# Shaping a nanobody against a PilZ domain-containing protein

The target is a bacterial PilZ domain-containing protein.

Target sequence: MDKNRLIPGRRYLHVRQCMIGGILHEAERWIRCVDVTATGAVFSRDYEAPFELTDAQIARELREGHDR

Starting nanobody, numbered sequentially along the chain: QVQLVETGGGLVQAGGSLRLSCAASGRISSDTAFAWFRQAPGTEREFVALIFRAGNTFYADSVKGRFVISRDNDKNMAYLQMNSLKSEDTAIYYCGAIEPGPGRNYFAAEDYDYWGQGTQVTVSS

Predicted complex (target, then binder):
């Protein structure tokens, strides 16, 4: 997803690949854009502590969603 | 170098209100987030509220619905409106500034880049 399309306050689908028992899985979760920074963007999920994704992670791991 | 200065502390009766201010001076990144922490005697510095440049806010459960954090990006000011104050809110309140980055824990005092010297808030019953 293009970083320049991020809008603070909107939710995006975060897709990560992880290895469980030697098998590649795709984990998906909705995260909310909190702020856009020079090196990436800050996101949050529910009441969890905010975290940053880098420009490379945003390009590779985020998908635009239709959840409003 | 960045300097943070808190003002607005004092003595207030339970049920009352106070408004804290934090003035940031020096070279500060526009991406900087501001937070308030507090520390009572014999305890560790505790997260209270956090605000990002875009205006998104986060609160400790103990203050939700009573405290409101805000900021003025043009003046590099952060504010904490404290309403319905209780005796357990008595503490030194610290303004903190944190630059966003990978691996940052915004709720952890040890991850903050700059701190003010604190302002005392005392709530009497």
């Amino acid at each position: 997803m293009d970083k320049n399309r991020l809008i603070p306050g909107r939710r995006y689908l975060h897709v990560r690949q992880c290895m469980i028992g030697g098998i590649l899985h795709e984990a998906e979760r909705w995260i909310r854009c909190v702020d856009v920074t020079a090196t990436g963007a800050v996101f949050s999920r529910d009441y969890e502590a905010p975290f940053e994704l880098t420009d490379a992670q945003i390009a590779r791991e985020l998908r635009e969603g239709h959840d409003r | 170098q960045v300097q943070l200065v808190e003002t607005g502390g004092g003595l207030v009766q339970a049920g009352g209100s106070l408004r804290l201010s934090c003035a940031a001076s020096g070279r500060i990144s526009s991406d900087t987030a501001f937070a308030w922490f507090r520390q009572a005697p014999g305890t560790e510095r505790e997260f209270v509220a956090l605000i990002f440049r875009a205006g998104n806010t986060f609160y400790a459960d103990s203050v939700k619905g009573r405290f409101v954090i805000s900021r003025d990006n043009d003046k590099n000011m952060a504010y904490l409106q404290m309403n319905s104050l209780k005796s357990e809110d008595t503490a030194i309140y610290y303004c903190g500034a944190i630059e966003p980055g990978p691996g940052r824990n915004y709720f952890a005092a040890e991850d903050y880049d700059y701190w003010g010297q604190g302002t005392q808030v005392t709530v009497s019953s």

All the structures and binding effects described here come from computation rather than measurement.

## CDR3 and CDR1 around target T37 and P50

The first mutant, P100V, replaces a CDR3 proline that rests against target T37. The edit is predicted to impair binding, so the starting design remains the current lead. The mutant cannot be placed reliably on the target, which leaves its contacts unknown. Proline restricts the backbone, and it may hold the loop in a shape that valine supports less well.

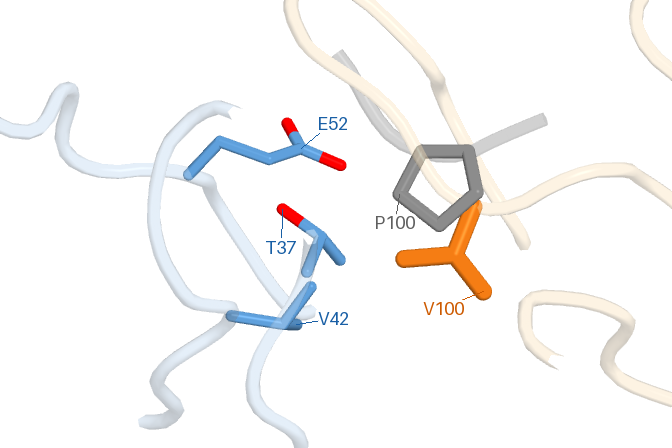
P100V is shown beside target T37, V42 and E52, with the old side chain in gray, the new one in orange and target residues in blue. Each close-up shows one of several predicted models, with close polar atoms joined by dashes; some don't hold up in repeat predictions, and the text doesn't count them.

D31A+F107I alters two loops. In CDR1, D31 lies against target T37 and hydrogen-bonds to the backbone of A38, while F107 in CDR3 covers target A49 and P50. Computed binding goes down sharply. No dependable binding geometry emerges. The loss of either a polar anchor or a flat aromatic face could be responsible, and this pairing cannot separate them.

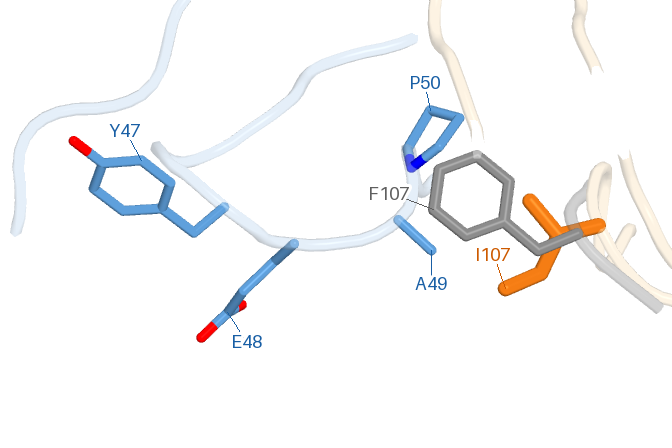
F107I is shown with target Y47, E48, A49 and P50.

P102R+Y106F stays within CDR3, where P102 only grazes target E52 and T54, and Y106 leans on target P50. The modelled interface improves, and this mutant becomes the current lead. R102 merely brushes E52, but F106 now reaches target V42 and E52 as well as P50. The backbones of binder G103 and R104 also gain hydrogen bonds to target E52. Removing the proline may let the loop settle along the target strand, and removing the hydroxyl may let the ring sit closer to nonpolar V42. Neither edit can be credited alone.

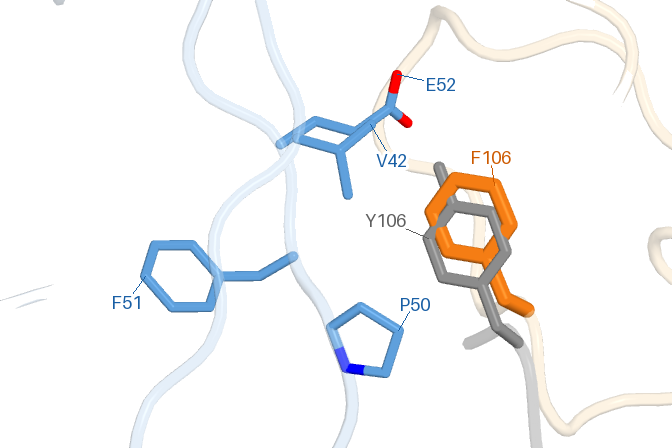
Y106F is shown with target V42, P50, F51 and E52.

D31G removes the CDR1 side chain that meets target T37 and bonds to the A38 backbone. This mutant is expected to be a weaker binder than the current lead. G31 keeps no stable contact, and over in CDR2, A54 loses both its packing and its backbone hydrogen bond with target D35. The aspartate therefore seems to help seat the nanobody beyond its own immediate surroundings.

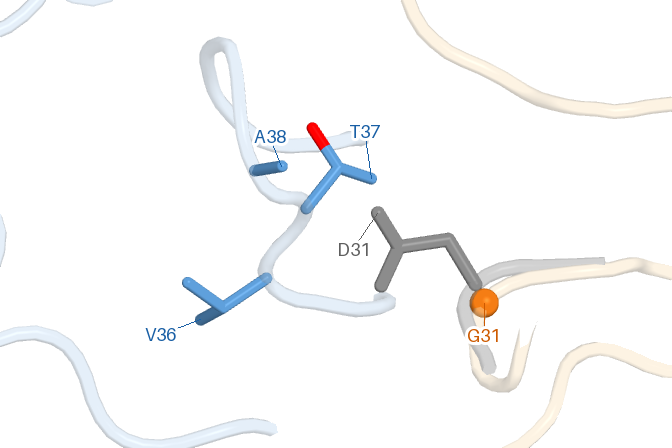
D31G appears next to target V36, T37 and A38.

## The aromatic rings around target P50

F58W+F106Y enlarges a CDR2 ring that sits on target V34, S44 and P50, and restores the hydroxyl to the CDR3 ring that touches target V42, P50 and E52. The modelled interaction gets much weaker. The arrangement of the complex is too uncertain to read contacts from. Both edits add bulk near P50, so crowding is one possible cause.

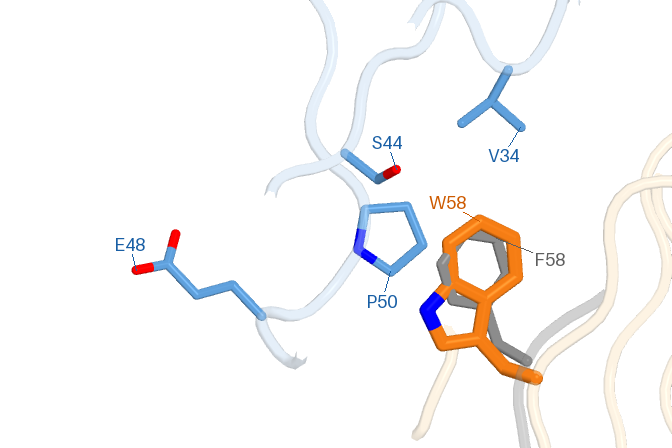
F58W is shown among target V34, S44, E48 and P50.

In G101D+F107Y, the old glycine bonds through its backbone to target E52, and the old phenylalanine lies over target A49 and P50. Together the edits are predicted to impair binding severely. There is no trustworthy structure to explain why. An aspartate near E52 could cause charge repulsion, and the tyrosine brings a polar group to a nonpolar patch.

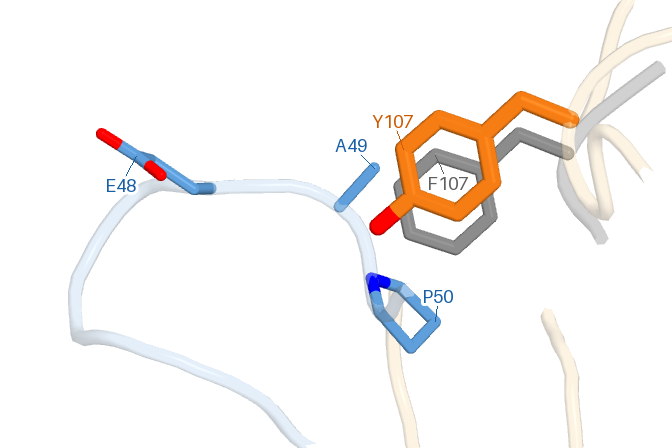
F107Y appears beside target E48, A49 and P50.

F58W by itself changes only the ring facing target V34, S44 and P50. The modelled interface deteriorates greatly. W58 keeps those neighbors and even adds a hydrogen bond to the backbone of target E48, but binder A54 loses its packing and backbone bond with target D35. The larger ring may nudge CDR2 out of place, showing how a local gain can carry a cost elsewhere. This edit could also be enough to explain the result for F58W+F106Y.

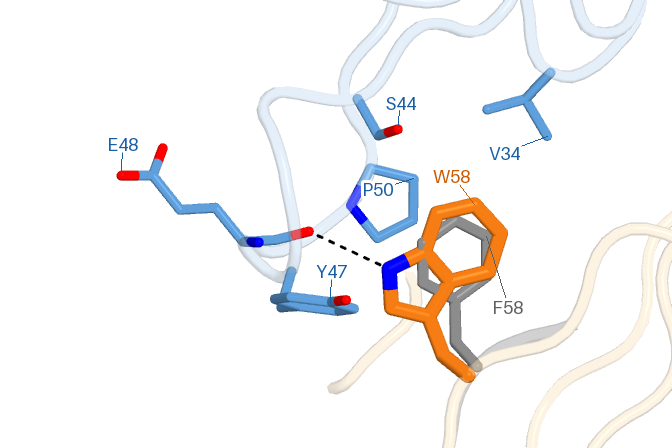
F58W is shown with target V34, S44, Y47, E48 and P50.

## CDR3 and CDR2 along the target strands

G103K adds a side chain at a CDR3 position whose only contact is a backbone hydrogen bond to target E52. Computed binding goes up, and the edit joins P102R+Y106F in the current lead. K103 retains that bond, rests against E52, and adds hydrogen bonds to the E52 backbone and to Q57 in a target helix. Lysine probably suits the site because its long chain can lie along the surface while its amino group reaches a polar partner.

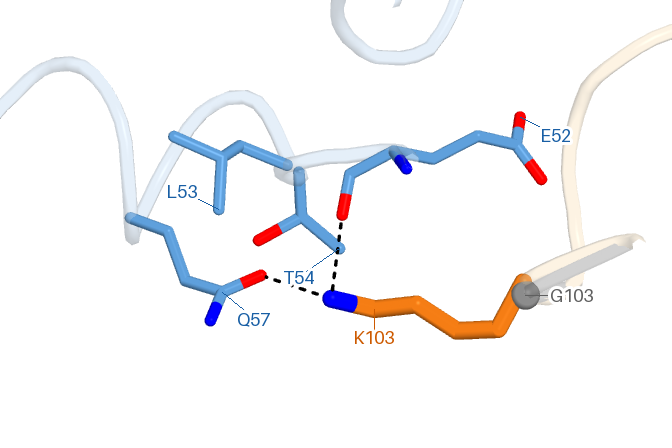
G103K is shown alongside target E52, L53, T54 and Q57.

A54K introduces lysine in CDR2, where the alanine nestles against target P8 and D35 and bonds to D35 through its backbone. The mutant is expected to be a far weaker binder. K54 still touches D35, but the P8 contact and the hydrogen bond disappear, and no salt bridge forms. A close fit apparently matters more here than placing a positive charge near an acid.

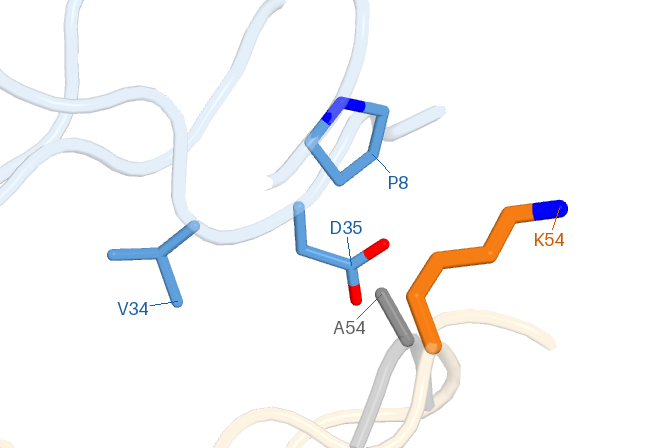
A54K appears with target P8, V34 and D35.

F58Y adds just a hydroxyl to the ring lying on target V34, S44 and P50. Computed binding falls steeply. Y58 keeps the same neighbors and gains a hydrogen bond to S44, so the contacts do not explain the loss. Since tryptophan also fares badly, one inference is that partly burying a polar group here costs more than its hydrogen bond repays.

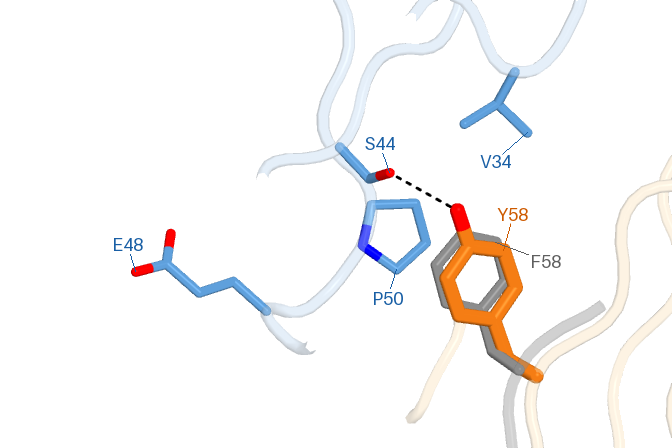
F58Y is shown near target V34, S44, E48 and P50.

G101N+R104S changes two CDR3 residues that both use their backbones to hydrogen-bond with target E52. The modelled interaction becomes far weaker, and the nanobody has no clear placement. Backbone bonds can still depend on side chains. Glycine may allow a bend or a close approach that asparagine disfavors, or the arginine may help support the loop.

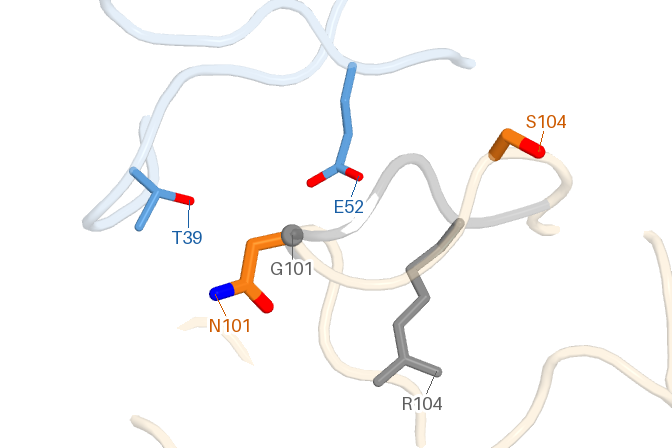
G101N+R104S is shown with target T39 and E52.

## The surface around target V34, T37 and V42

F58L+P100L puts leucine in place of both the ring over target V34, S44 and P50 and the proline against target T37. This combination is predicted to impair binding heavily. Its contacts cannot be assigned with confidence. Leucine is nonpolar but offers neither a flat face nor a backbone constraint, which suggests that shape matters at one or both sites.

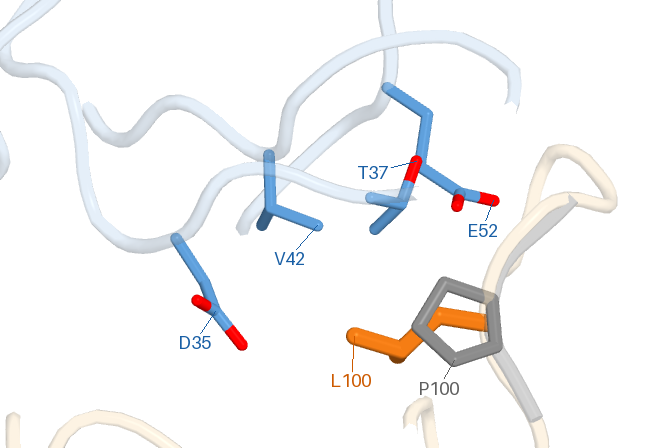
P100L appears among target D35, T37, V42 and E52.

F52L+G101V edits binder F52, which spans target V34, D35, V42 and P50, along with the glycine bonded to target E52. The modelled interface deteriorates badly, leaving no reliable docking arrangement. Leucine may cover the central patch less fully, and branched valine may distort CDR3. Either could account for the outcome.

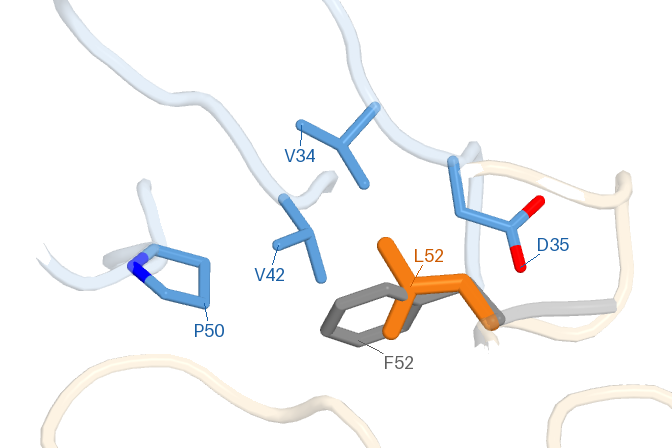
F52L, laid onto the earlier design's pose, is shown with target V34, D35, V42 and P50.

D31Y+F106K replaces the aspartate at target T37 and A38 and the ring at target V42, P50 and E52. A much weaker binder is expected. How it would sit on the target is unresolved. Lysine might in principle pair with E52, but it would also bring charge to V42 and P50, while tyrosine may be too large to reproduce the aspartate's hydrogen bond.

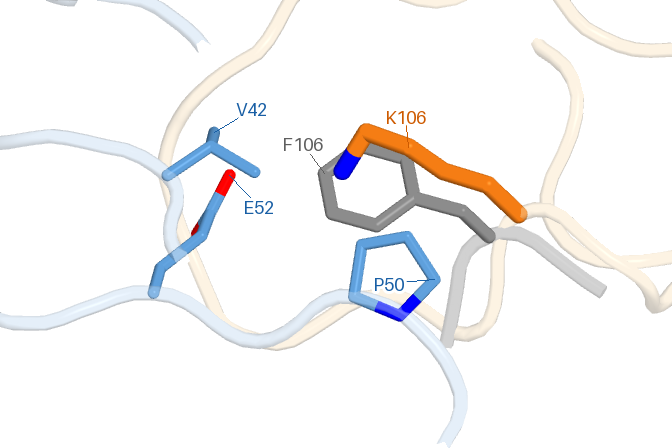
F106K is shown beside target V42, P50 and E52.

## CDR2 at target R32 to V36, with accompanying CDR3 sites

R53V+P100H pairs a CDR2 edit with another change to the proline on target T37. In the current lead, R53 bonds through its backbone to target D35 and also hydrogen-bonds to the backbone of target V36. Computed binding drops a long way. No convincing complex is available to inspect. Every mutant that replaces P100 has lost ground, which fits a structural role for proline, although V53 may contribute here.

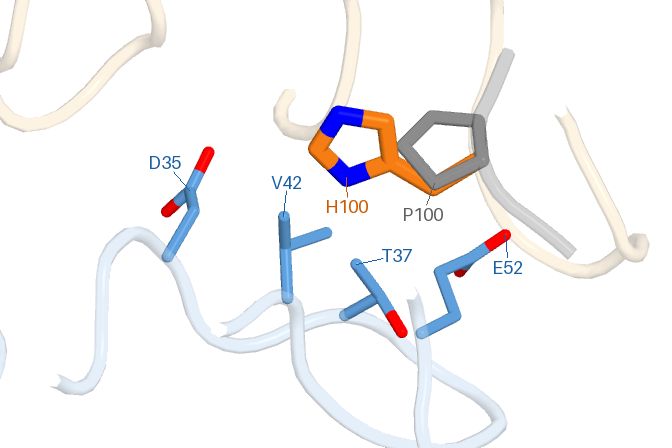
P100H is shown with target D35, T37, V42 and E52.

R53I+G101H changes that same arginine at target D35 and V36, together with the glycine at target E52. The modelled interaction weakens greatly, and the new contacts remain uncertain. A side chain at binder position 101 may be hard to accommodate, but G101 is never edited alone. Isoleucine, which like valine branches close to the backbone, could also be awkward at position 53.

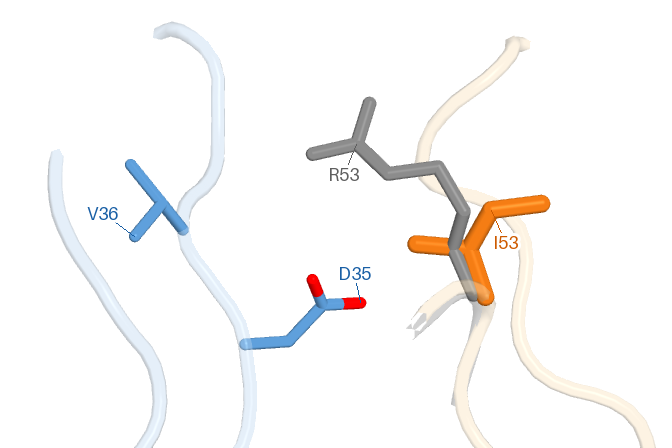
R53I appears next to target D35 and V36.

R53H+N56M replaces the arginine bonded to target D35 and V36, and an asparagine that touches target V34 and bonds to its backbone. The pair is predicted to improve binding, and both edits enter the current lead. H53 keeps only the backbone bond to D35. M56 gives up the asparagine's hydrogen bond and lies against target R32 and V34. Broader packing by a flexible nonpolar chain may outweigh the lost bonds, though the edits are not tested separately. Arginine at position 53 is evidently dispensable in this setting.

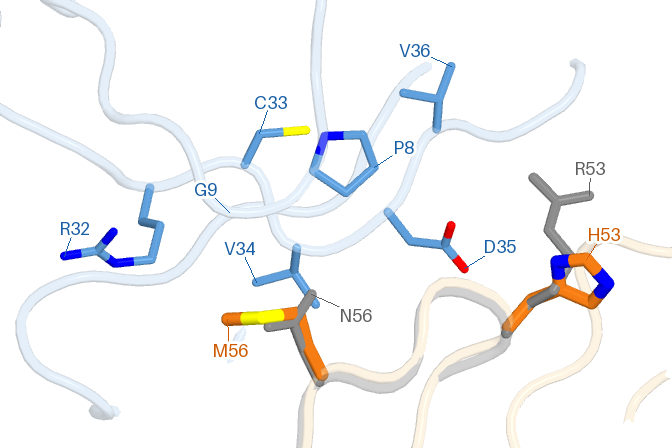
R53H+N56M is shown with target residues including R32, V34, D35 and V36.

M56F+K103Y substitutes aromatic rings for the methionine on target R32 and V34 and the lysine bonded to target E52 and Q57. Computed binding is essentially unchanged, so the current lead stays. F56 keeps V34 and exchanges R32 for target P8 and G9. Y103 keeps its own backbone bond to E52, also bonds to Q57, and lies along target E52, T54 and Q57, but lacks the lysine's additional bond to the E52 backbone. Both sites may tolerate alternatives, or a gain at one may offset a loss at the other.

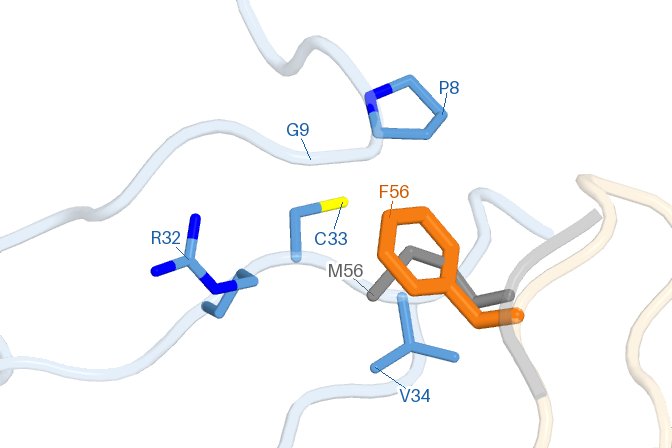
M56F is shown with target P8, G9, R32, C33 and V34.

## The interface as a whole

The best design overall carries R53H+N56M+P102R+G103K+Y106F. Its interface is modelled with confidence, and it is expected to be a much stronger binder than the starting nanobody.

Final sequence: QVQLVETGGGLVQAGGSLRLSCAASGRISSDTAFAWFRQAPGTEREFVALIFHAGMTFYADSVKGRFVISRDNDKNMAYLQMNSLKSEDTAIYYCGAIEPGRKRNFFAAEDYDYWGQGTQVTVSS

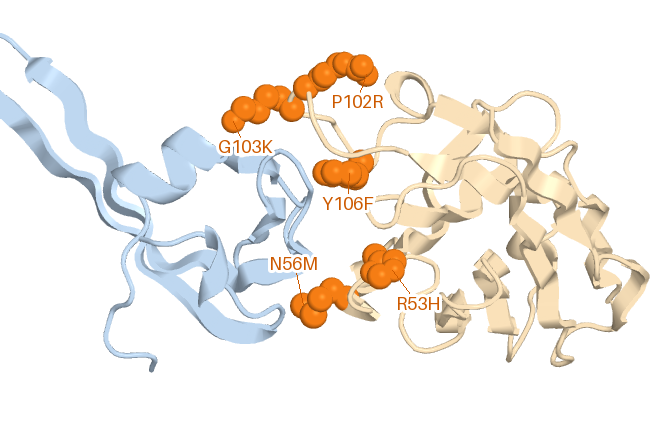
The whole final complex is shown with the target in pale blue, the binder in pale orange and the side chains that differ from the start as orange spheres.

The predictions favor a binder that covers target V34, V42, A49 and P50 with phenylalanines at positions 52, 58, 106 and 107. The evidence is most direct for F58, since the others change only in paired edits. Beside this nonpolar center, they favor a CDR3 whose backbone bonds to target E52 through positions 101, 103 and 104. That loop does best with P100 and G101 retained, R102 accompanying F106, and a long hydrogen-bonding side chain such as lysine at 103 reaching target Q57.

Elsewhere on the binder, the preferred choices are aspartate at 31 for target T37 and A38, a residue at 53 that preserves the backbone bond to target D35, a small alanine at 54, and a sizeable nonpolar side chain at 56 against target V34. The predictions argue against tryptophan or tyrosine at 58, lysine at 54, stripping the side chain from 31 and replacing P100, and more tentatively against adding a side chain at 101. They favor a new hydrogen bond only when the surrounding fit can accommodate it.